Target, a formamidopyrimidine-DNA glycosylase catalytic domain-containing protein from Poaceae: AHSHRGSPCCPCPCLPDTDAGQDSGERERAEMPELPEVEAARRALEAHCVGRRITRCAVADDPKVVVAAAGRVTFERAMVGRTIVAARRRGKNLWLRLDAPPFPSFQFGMAGAIYIKGVAVTKYKRSAVNSEDEWPSKYSKFFVELDDGLEFSFTDKRRFARVRLFDDVSAFIAFSSLV

Starting minibinder, 73 residues: GPTVEELREAVKILITKKFKSFEEYEAEEHELYQIAHELLEDNKGDPEITKQAKDLMYAYLDHNFYVMVNNFQ

Predicted complex (target, then binder):
Amino acid sequence: AHSHRGSPCCPCPCLPDTDAGQDSGERERAEMPELPEVEAARRALEAHCVGRRITRCAVADDPKVVVAAAGRVTFERAMVGRTIVAARRRGKNLWLRLDAPPFPSFQFGMAGAIYIKGVAVTKYKRSAVNSEDEWPSKYSKFFVELDDGLEFSFTDKRRFARVRLFDDVSAFIAFSSLV
Amino acid sequence: GPTVEELREAVKILITKKFKSFEEYEAEEHELYQIAHELLEDNKGDPEITKQAKDLMYAYLDHNFYVMVNNFQ
Repeated sequence: AHSHRGSPCCPCPCLPDTDAGQDSGERERAEMPELPEVEAARRALEAHCVGRRITRCAVADDPKVVVAAAGRVTFERAMVGRTIVAARRRGKNLWLRLDAPPFPSFQFGMAGAIYIKGVAVTKYKRSAVNSEDEWPSKYSKFFVELDDGLEFSFTDKRRFARVRLFDDVSAFIAFSSLV
Repeated sequence: GPTVEELREAVKILITKKFKSFEEYEAEEHELYQIAHELLEDNKGDPEITKQAKDLMYAYLDHNFYVMVNNFQ
């Protein structure tokens, strides 16, 4: 018999745990995203959003979190019409590769989270926002609607995250050359 | 509990130290976030400490992003 719990793949809010035997509960109670939770967000975006075209984008007027040097409208317009081709992660940084730059990146900080409407995405216990009563959440910093009607949002209730655009995904990926 | 000075020192280490591997860097980054979390939990009602912690964490995130972008044009 598989003691591995019965419907293991469908309700995969439990992140892929690469450090068995560690007590992740302590860090999760610390109100910050952990690497498995950022990877769960990446996988959810990959599973539901890659291959889709962005039809609408809204970013918060929150310049500490959303870096929009040329203004929010320019940021939003750079997203509309782009097709999401990959969801990538390095550490606690997640970014979406689009069919053309610039690419949106999300440094999750202390309380960043991804919500996909109607999809059970891992909710960081300490990052969770109430998205059932209000969609997108009032804590949304980056919101898109896709060409199949699916919507997702990046939230940050503590304002410790960064959302930015950058022109070269290779430069972001090559972060492994450490400071 | 941790202090603003301890958080500042942890940020300084991440910004200035030359790490041998990404794993070593990730361990220090994890410690930074633990220090920040504990500092904020211990001082929930203190807006000055919250502001100082936020400023330090954003300085770290900006450096982290800057280094990545500029080292791999």

The target site combined basic side chains (K64, R90, K92, R158, R162, R164), nonpolar ones (M32, M110, F160, F166), polar N93 and Q107, and a helix around F175. The binder began with its second helix against target M32 and M110, and its third running from F160 toward F175. All structures and binding effects here were computed, not measured.

The first step, M68F with F72Y, left the ranking essentially unchanged. Binder residue 68, in helix 3, traded target F172 and F175 for N93 and F166, while Y72 in the tail settled against target W95. The starting design remained the current lead.

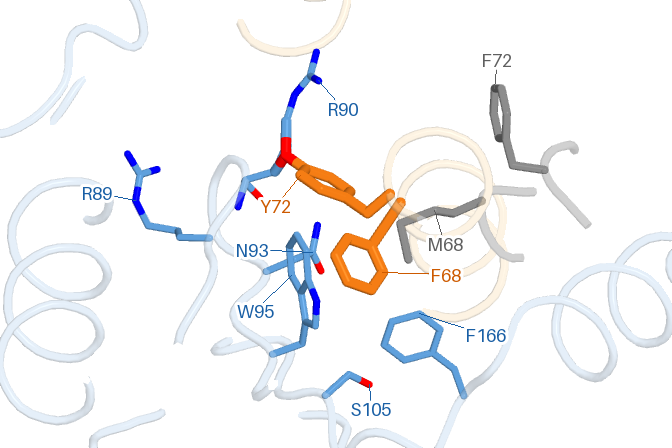
F72Y and M68F near target N93, W95 and F166, with old side chains gray, new ones orange and target residues blue. Dashes in these pictures mark polar contacts in a single prediction; the description keeps to bonds found in a majority of the models.

With L14V and N64I, predicted binding was far weaker, and no reliable pose emerged. Binder N64 had hydrogen-bonded to target Q107, which an isoleucine side chain cannot do. L14, in helix 1, had no lasting target contact, though shortening it may have affected the fold.

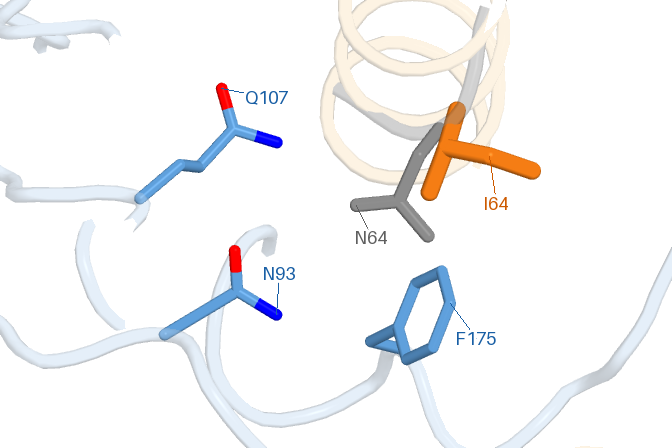
N64I beside target N93, Q107 and F175.

A53V plus F65Y ranked lower. In helix 3, A53 had grazed target F160, and F65 had rested on target R164 and F166. Both replacements add bulk, but the variant could not be placed with confidence, so crowding was only a guess.

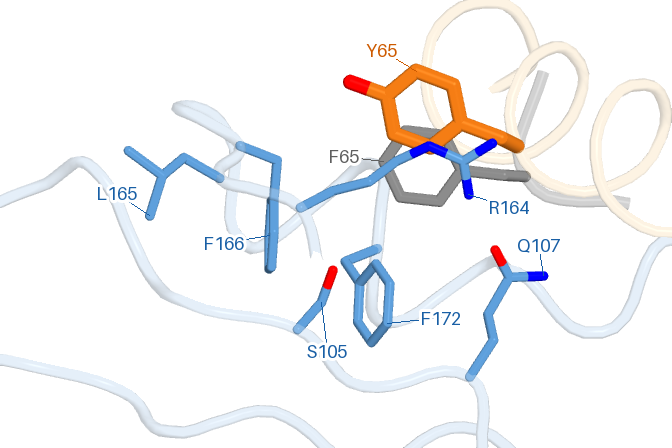
F65Y among target Q107, R164 and F166.

H37Y, Y58D and N71Y increased predicted affinity greatly, and all were carried forward in the current lead. Where H37 had only brushed target M110, Y37 lay against target M32 and R158. Y58 had packed around target F160 and bonded to the nearby backbone; D58 instead formed salt bridges with target K64 and R162, a natural match for that basic patch. Y71 gained contact with target R90, and as the pose moved, binder E41 paired with target R158. No single substitution could be credited.

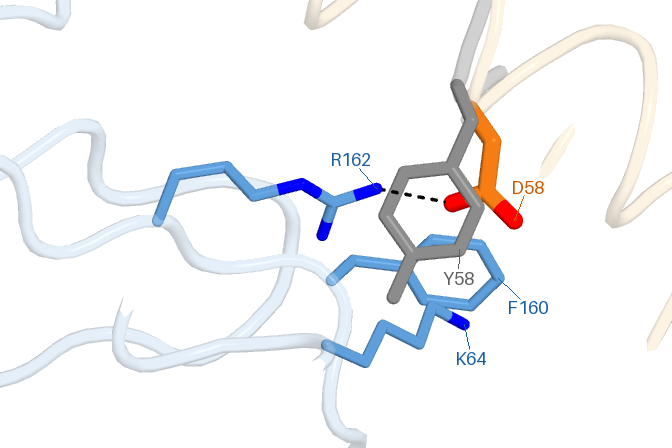
Y58D with target K64, F160 and R162.

The modelled interface deteriorated sharply with Y33N and Q73E. The binder's Y33 ring had covered target M32, K92, G109 and M110, whereas the smaller asparagine offered just a hydrogen bond to K92. At the binder's C-terminus, E73 lost the backbone hydrogen bonds that Q73 had made to target R88, W95 and R97.

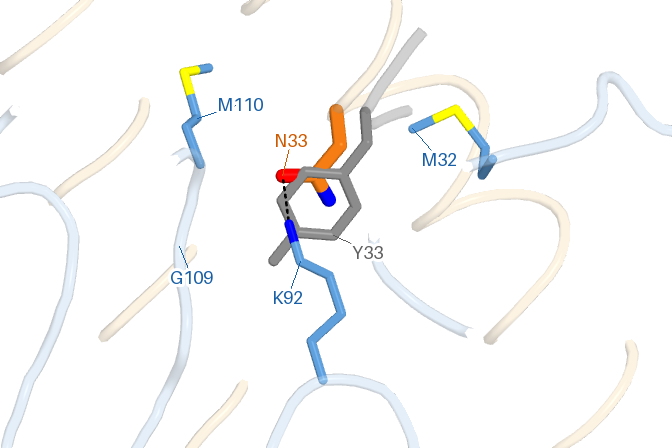
Y33N facing target M32, K92, G109 and M110.

V67Q and Q73W also ranked far lower. Binder position 67 had no stable contact either way. W73 lay on target A174 and F175 instead of bonding to the strands, suggesting that the large ring had drawn the tail away. Binder D62 lost its salt bridge to target R164.

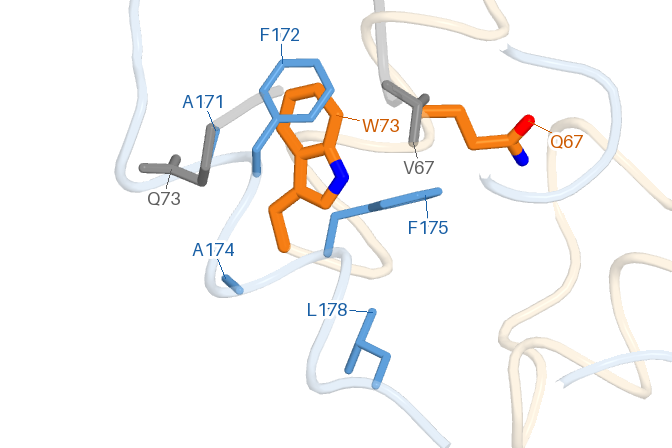
Q73W and V67Q near target A171, A174 and F175.

Predicted binding was stronger with K54E and V69Q, which both joined the current lead. Binder residue 54 still touched target F160, but a negative charge plausibly suited the basic surroundings better. Q69 gave up valine's packing on target F166 and A171, while in the shifted pose binder V67 reached target L178 and N70 reached target I173.

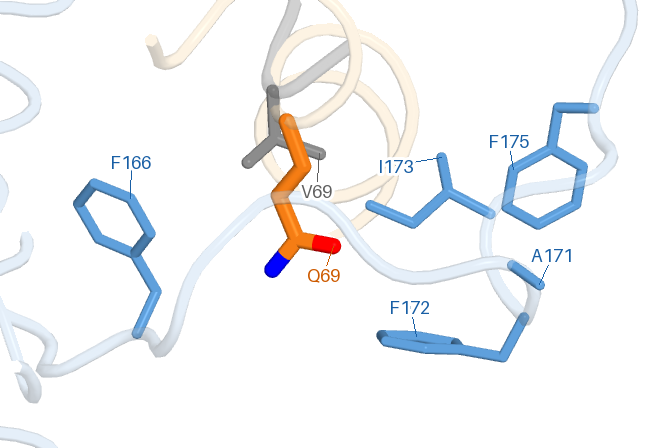
V69Q near target F166, A171 and I173.

Together, Y33F, L40A and D42N were expected to hurt badly. In helix 2, F33 kept target G109 and M110 but lost K92, and alanine was apparently too short to replace L40 against target M110 and F160. Binder residue 42 made no lasting contact before or after.

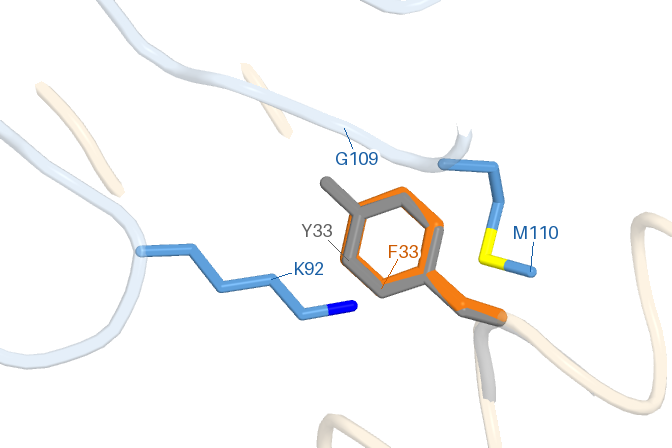
Y33F beside target K92, G109 and M110.

The next step, F22M, E26R and E29I, cut predicted affinity steeply and gave no dependable pose. Binder F22 had sat on target R90 and G91, while E26 skimmed target L35 and G91 and E29 skimmed K92. Losing a ring and making the binder more positive near basic residues could both have contributed.

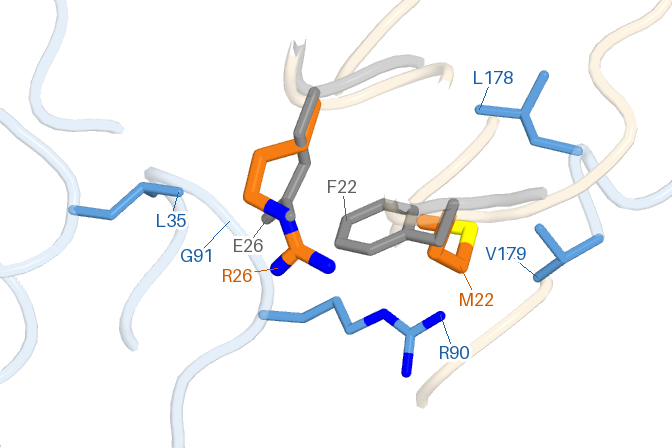
F22M and E26R near target L35, R90 and G91.

Restoring two starting residues through Y37H and D58Y lowered the ranking. H37 touched target M110 in place of M32, R126 and R158, and Y58 replaced a salt bridge to target R162 with packing. This supported the binder's Y37 and D58 as a pair, without separating their contributions.

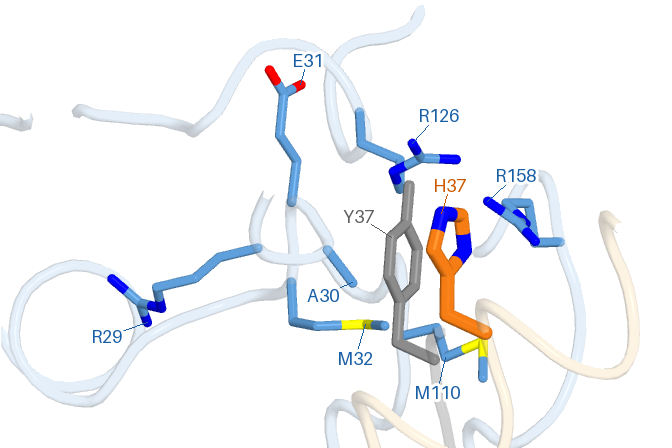
Y37H near target M32, M110, R126 and R158.

M68R with F72L made predicted binding much weaker. Binder F72 had nestled among target N93, W95, S105 and F166, but leucine left that spot and only grazed A174 and F175. R68, like the methionine, made little contact and brought positive charge to a basic region. Binder N64 also lost a hydrogen bond to target N93.

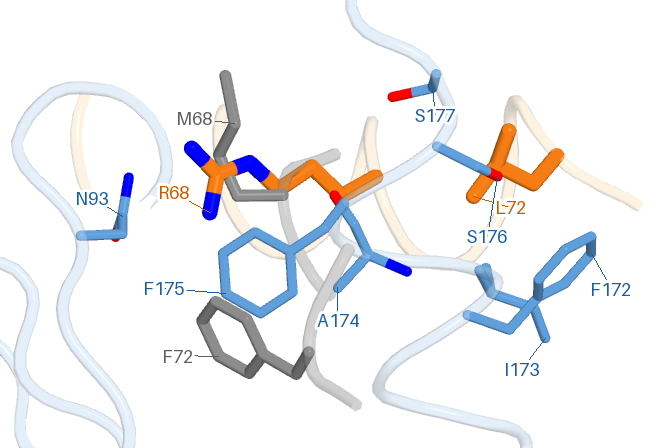
F72L and M68R near target N93, A174 and F175.

A large drop in rank followed L61R and Q73M. R61 kept leucine's packing on target Q107, F160 and R162 and bonded to the target backbone, but it lost its own backbone bond to Q107 and put like charge next to R162. M73 lost the tail's hydrogen bonds to the target strands.

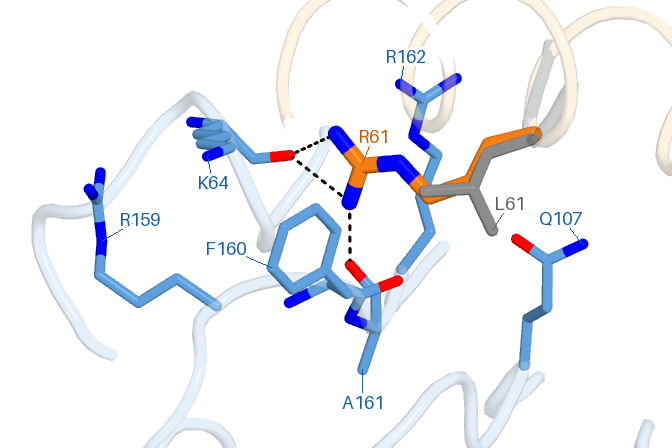
L61R among target K64, Q107, F160 and R162.

For Y33F, Y37H and Q69E, the modelled interface deteriorated markedly. F33 retained tyrosine's partners, so its contacts explained little. H37 lost target R126 and R158, E69 scarcely reached target F172, and binder V67 and N70 came off the target helix.

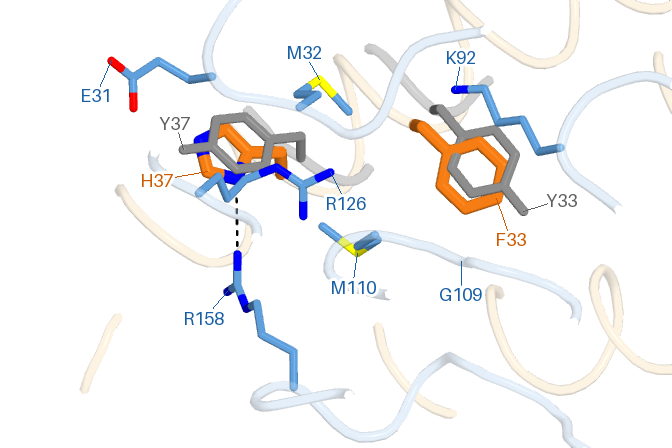
Y33F and Y37H near target K92, M110, R126 and R158.

A36R and Y37Q ranked far below the current lead. R36 packed on target M110, which alanine had merely brushed, but placed positive charge near target R158. Q37 lost tyrosine's packing, binder E41 lost its salt bridge to target R158, and binder L40 left target M110 and F160.

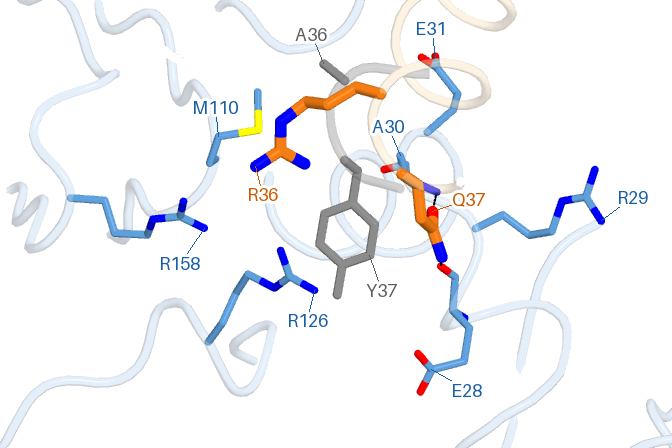
Y37Q and A36R near target R29, M110 and R158.

Predicted affinity fell heavily with M57E and L61F. E57 still met target F160, and F61 kept leucine's contacts while adding target G109, so the local contacts gave no clear explanation. A charge against the F160 ring, or extra bulk at binder position 61, may have been costly.

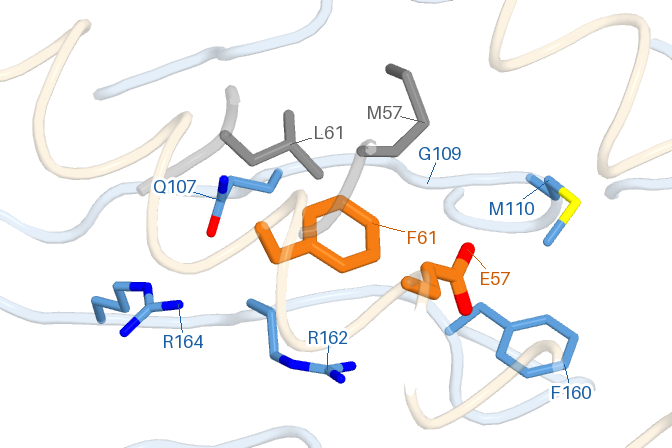
L61F and M57E beside target Q107, G109, F160 and R162.

A36V and N70I improved the modelled interface and were kept in the current lead. V36 packed on target M110, and I70 met target F175 and L178 where asparagine had touched I173, both matching nonpolar side chains to nonpolar surface. The adjusted pose also let binder E54 pair with target K64, while binder Y66 and Q69 hydrogen-bonded to target S177 and S170, respectively.

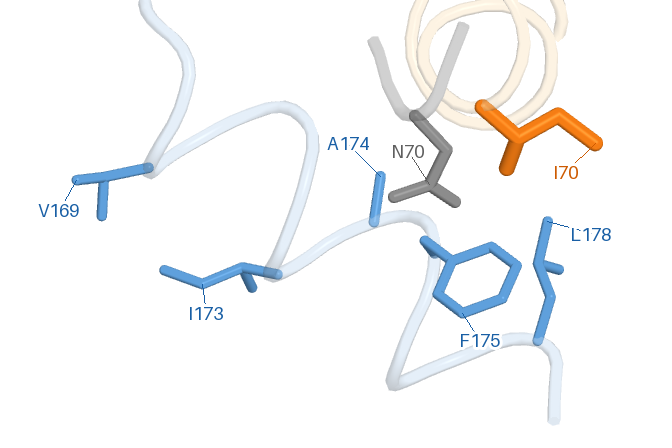
N70I near target I173, F175 and L178.

The combination of Y33I, D58S and Q69D was expected to hurt considerably. I33 touched target M32 and K92 but lost G109 and M110. S58 had a hydrogen bond to target R162 in place of salt bridges to K64 and R162, and the shorter D69 lost target S170 and A171.

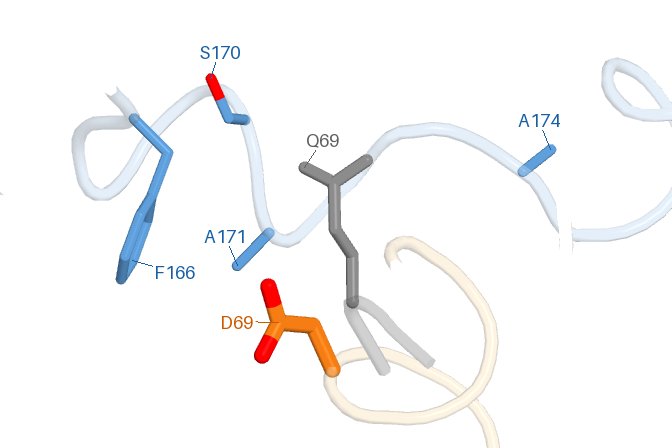
Q69D near target F166, S170 and A171.

Y33F, Y37H and Q69D gave much weaker predicted binding. F33 exchanged target K92 for M32, H37 held target M110 but not R158, and D69 again detached from the target helix. The salt bridge between binder E54 and target K64 disappeared as the pose shifted.

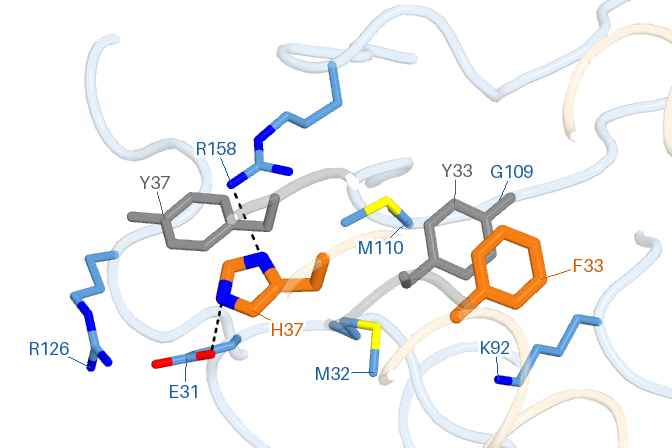
Y33F and Y37H near target M32, K92, M110 and R158.

The best design overall carried A36V, H37Y, K54E, Y58D, V69Q, N70I and N71Y. It ranked far above the start and had a confidently predicted interface.

Final minibinder: GPTVEELREAVKILITKKFKSFEEYEAEEHELYQIVYELLEDNKGDPEITKQAEDLMDAYLDHNFYVMQIYFQ

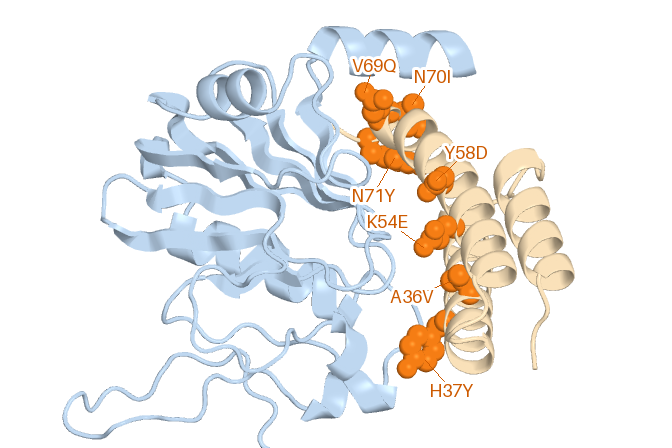
The final complex, with the target pale blue, the binder pale orange and side chains changed from the start as orange spheres.

For this target, the predictions favored acids facing the basic patches: binder E41 at target R158, E54 and D58 at target K64, D58 also at R162, and D62 at R164. They favored nonpolar packing from binder V36, L40, M57 and L61 around target M110 and F160, and from I70 on target F175 and L178. Aromatic residues held binder positions 33 and 37 around target M110, 22 and 71 at target R90, 65 at target R164, and 72 by target W95 and F166. Polar anchors came from binder N64 at target N93 and Q107, Y66 and Q69 at the target helix, and the tail backbone at the target strands.

The predictions disfavored variants that added arginine near the target's basic residues, replaced binder Y33, Y37, L61 or Q73, shortened L40, swapped F72 for leucine, or put an acid at binder position 57 or 69. Because every step combined substitutions, these preferences were inferred from groups of changes rather than established one position at a time.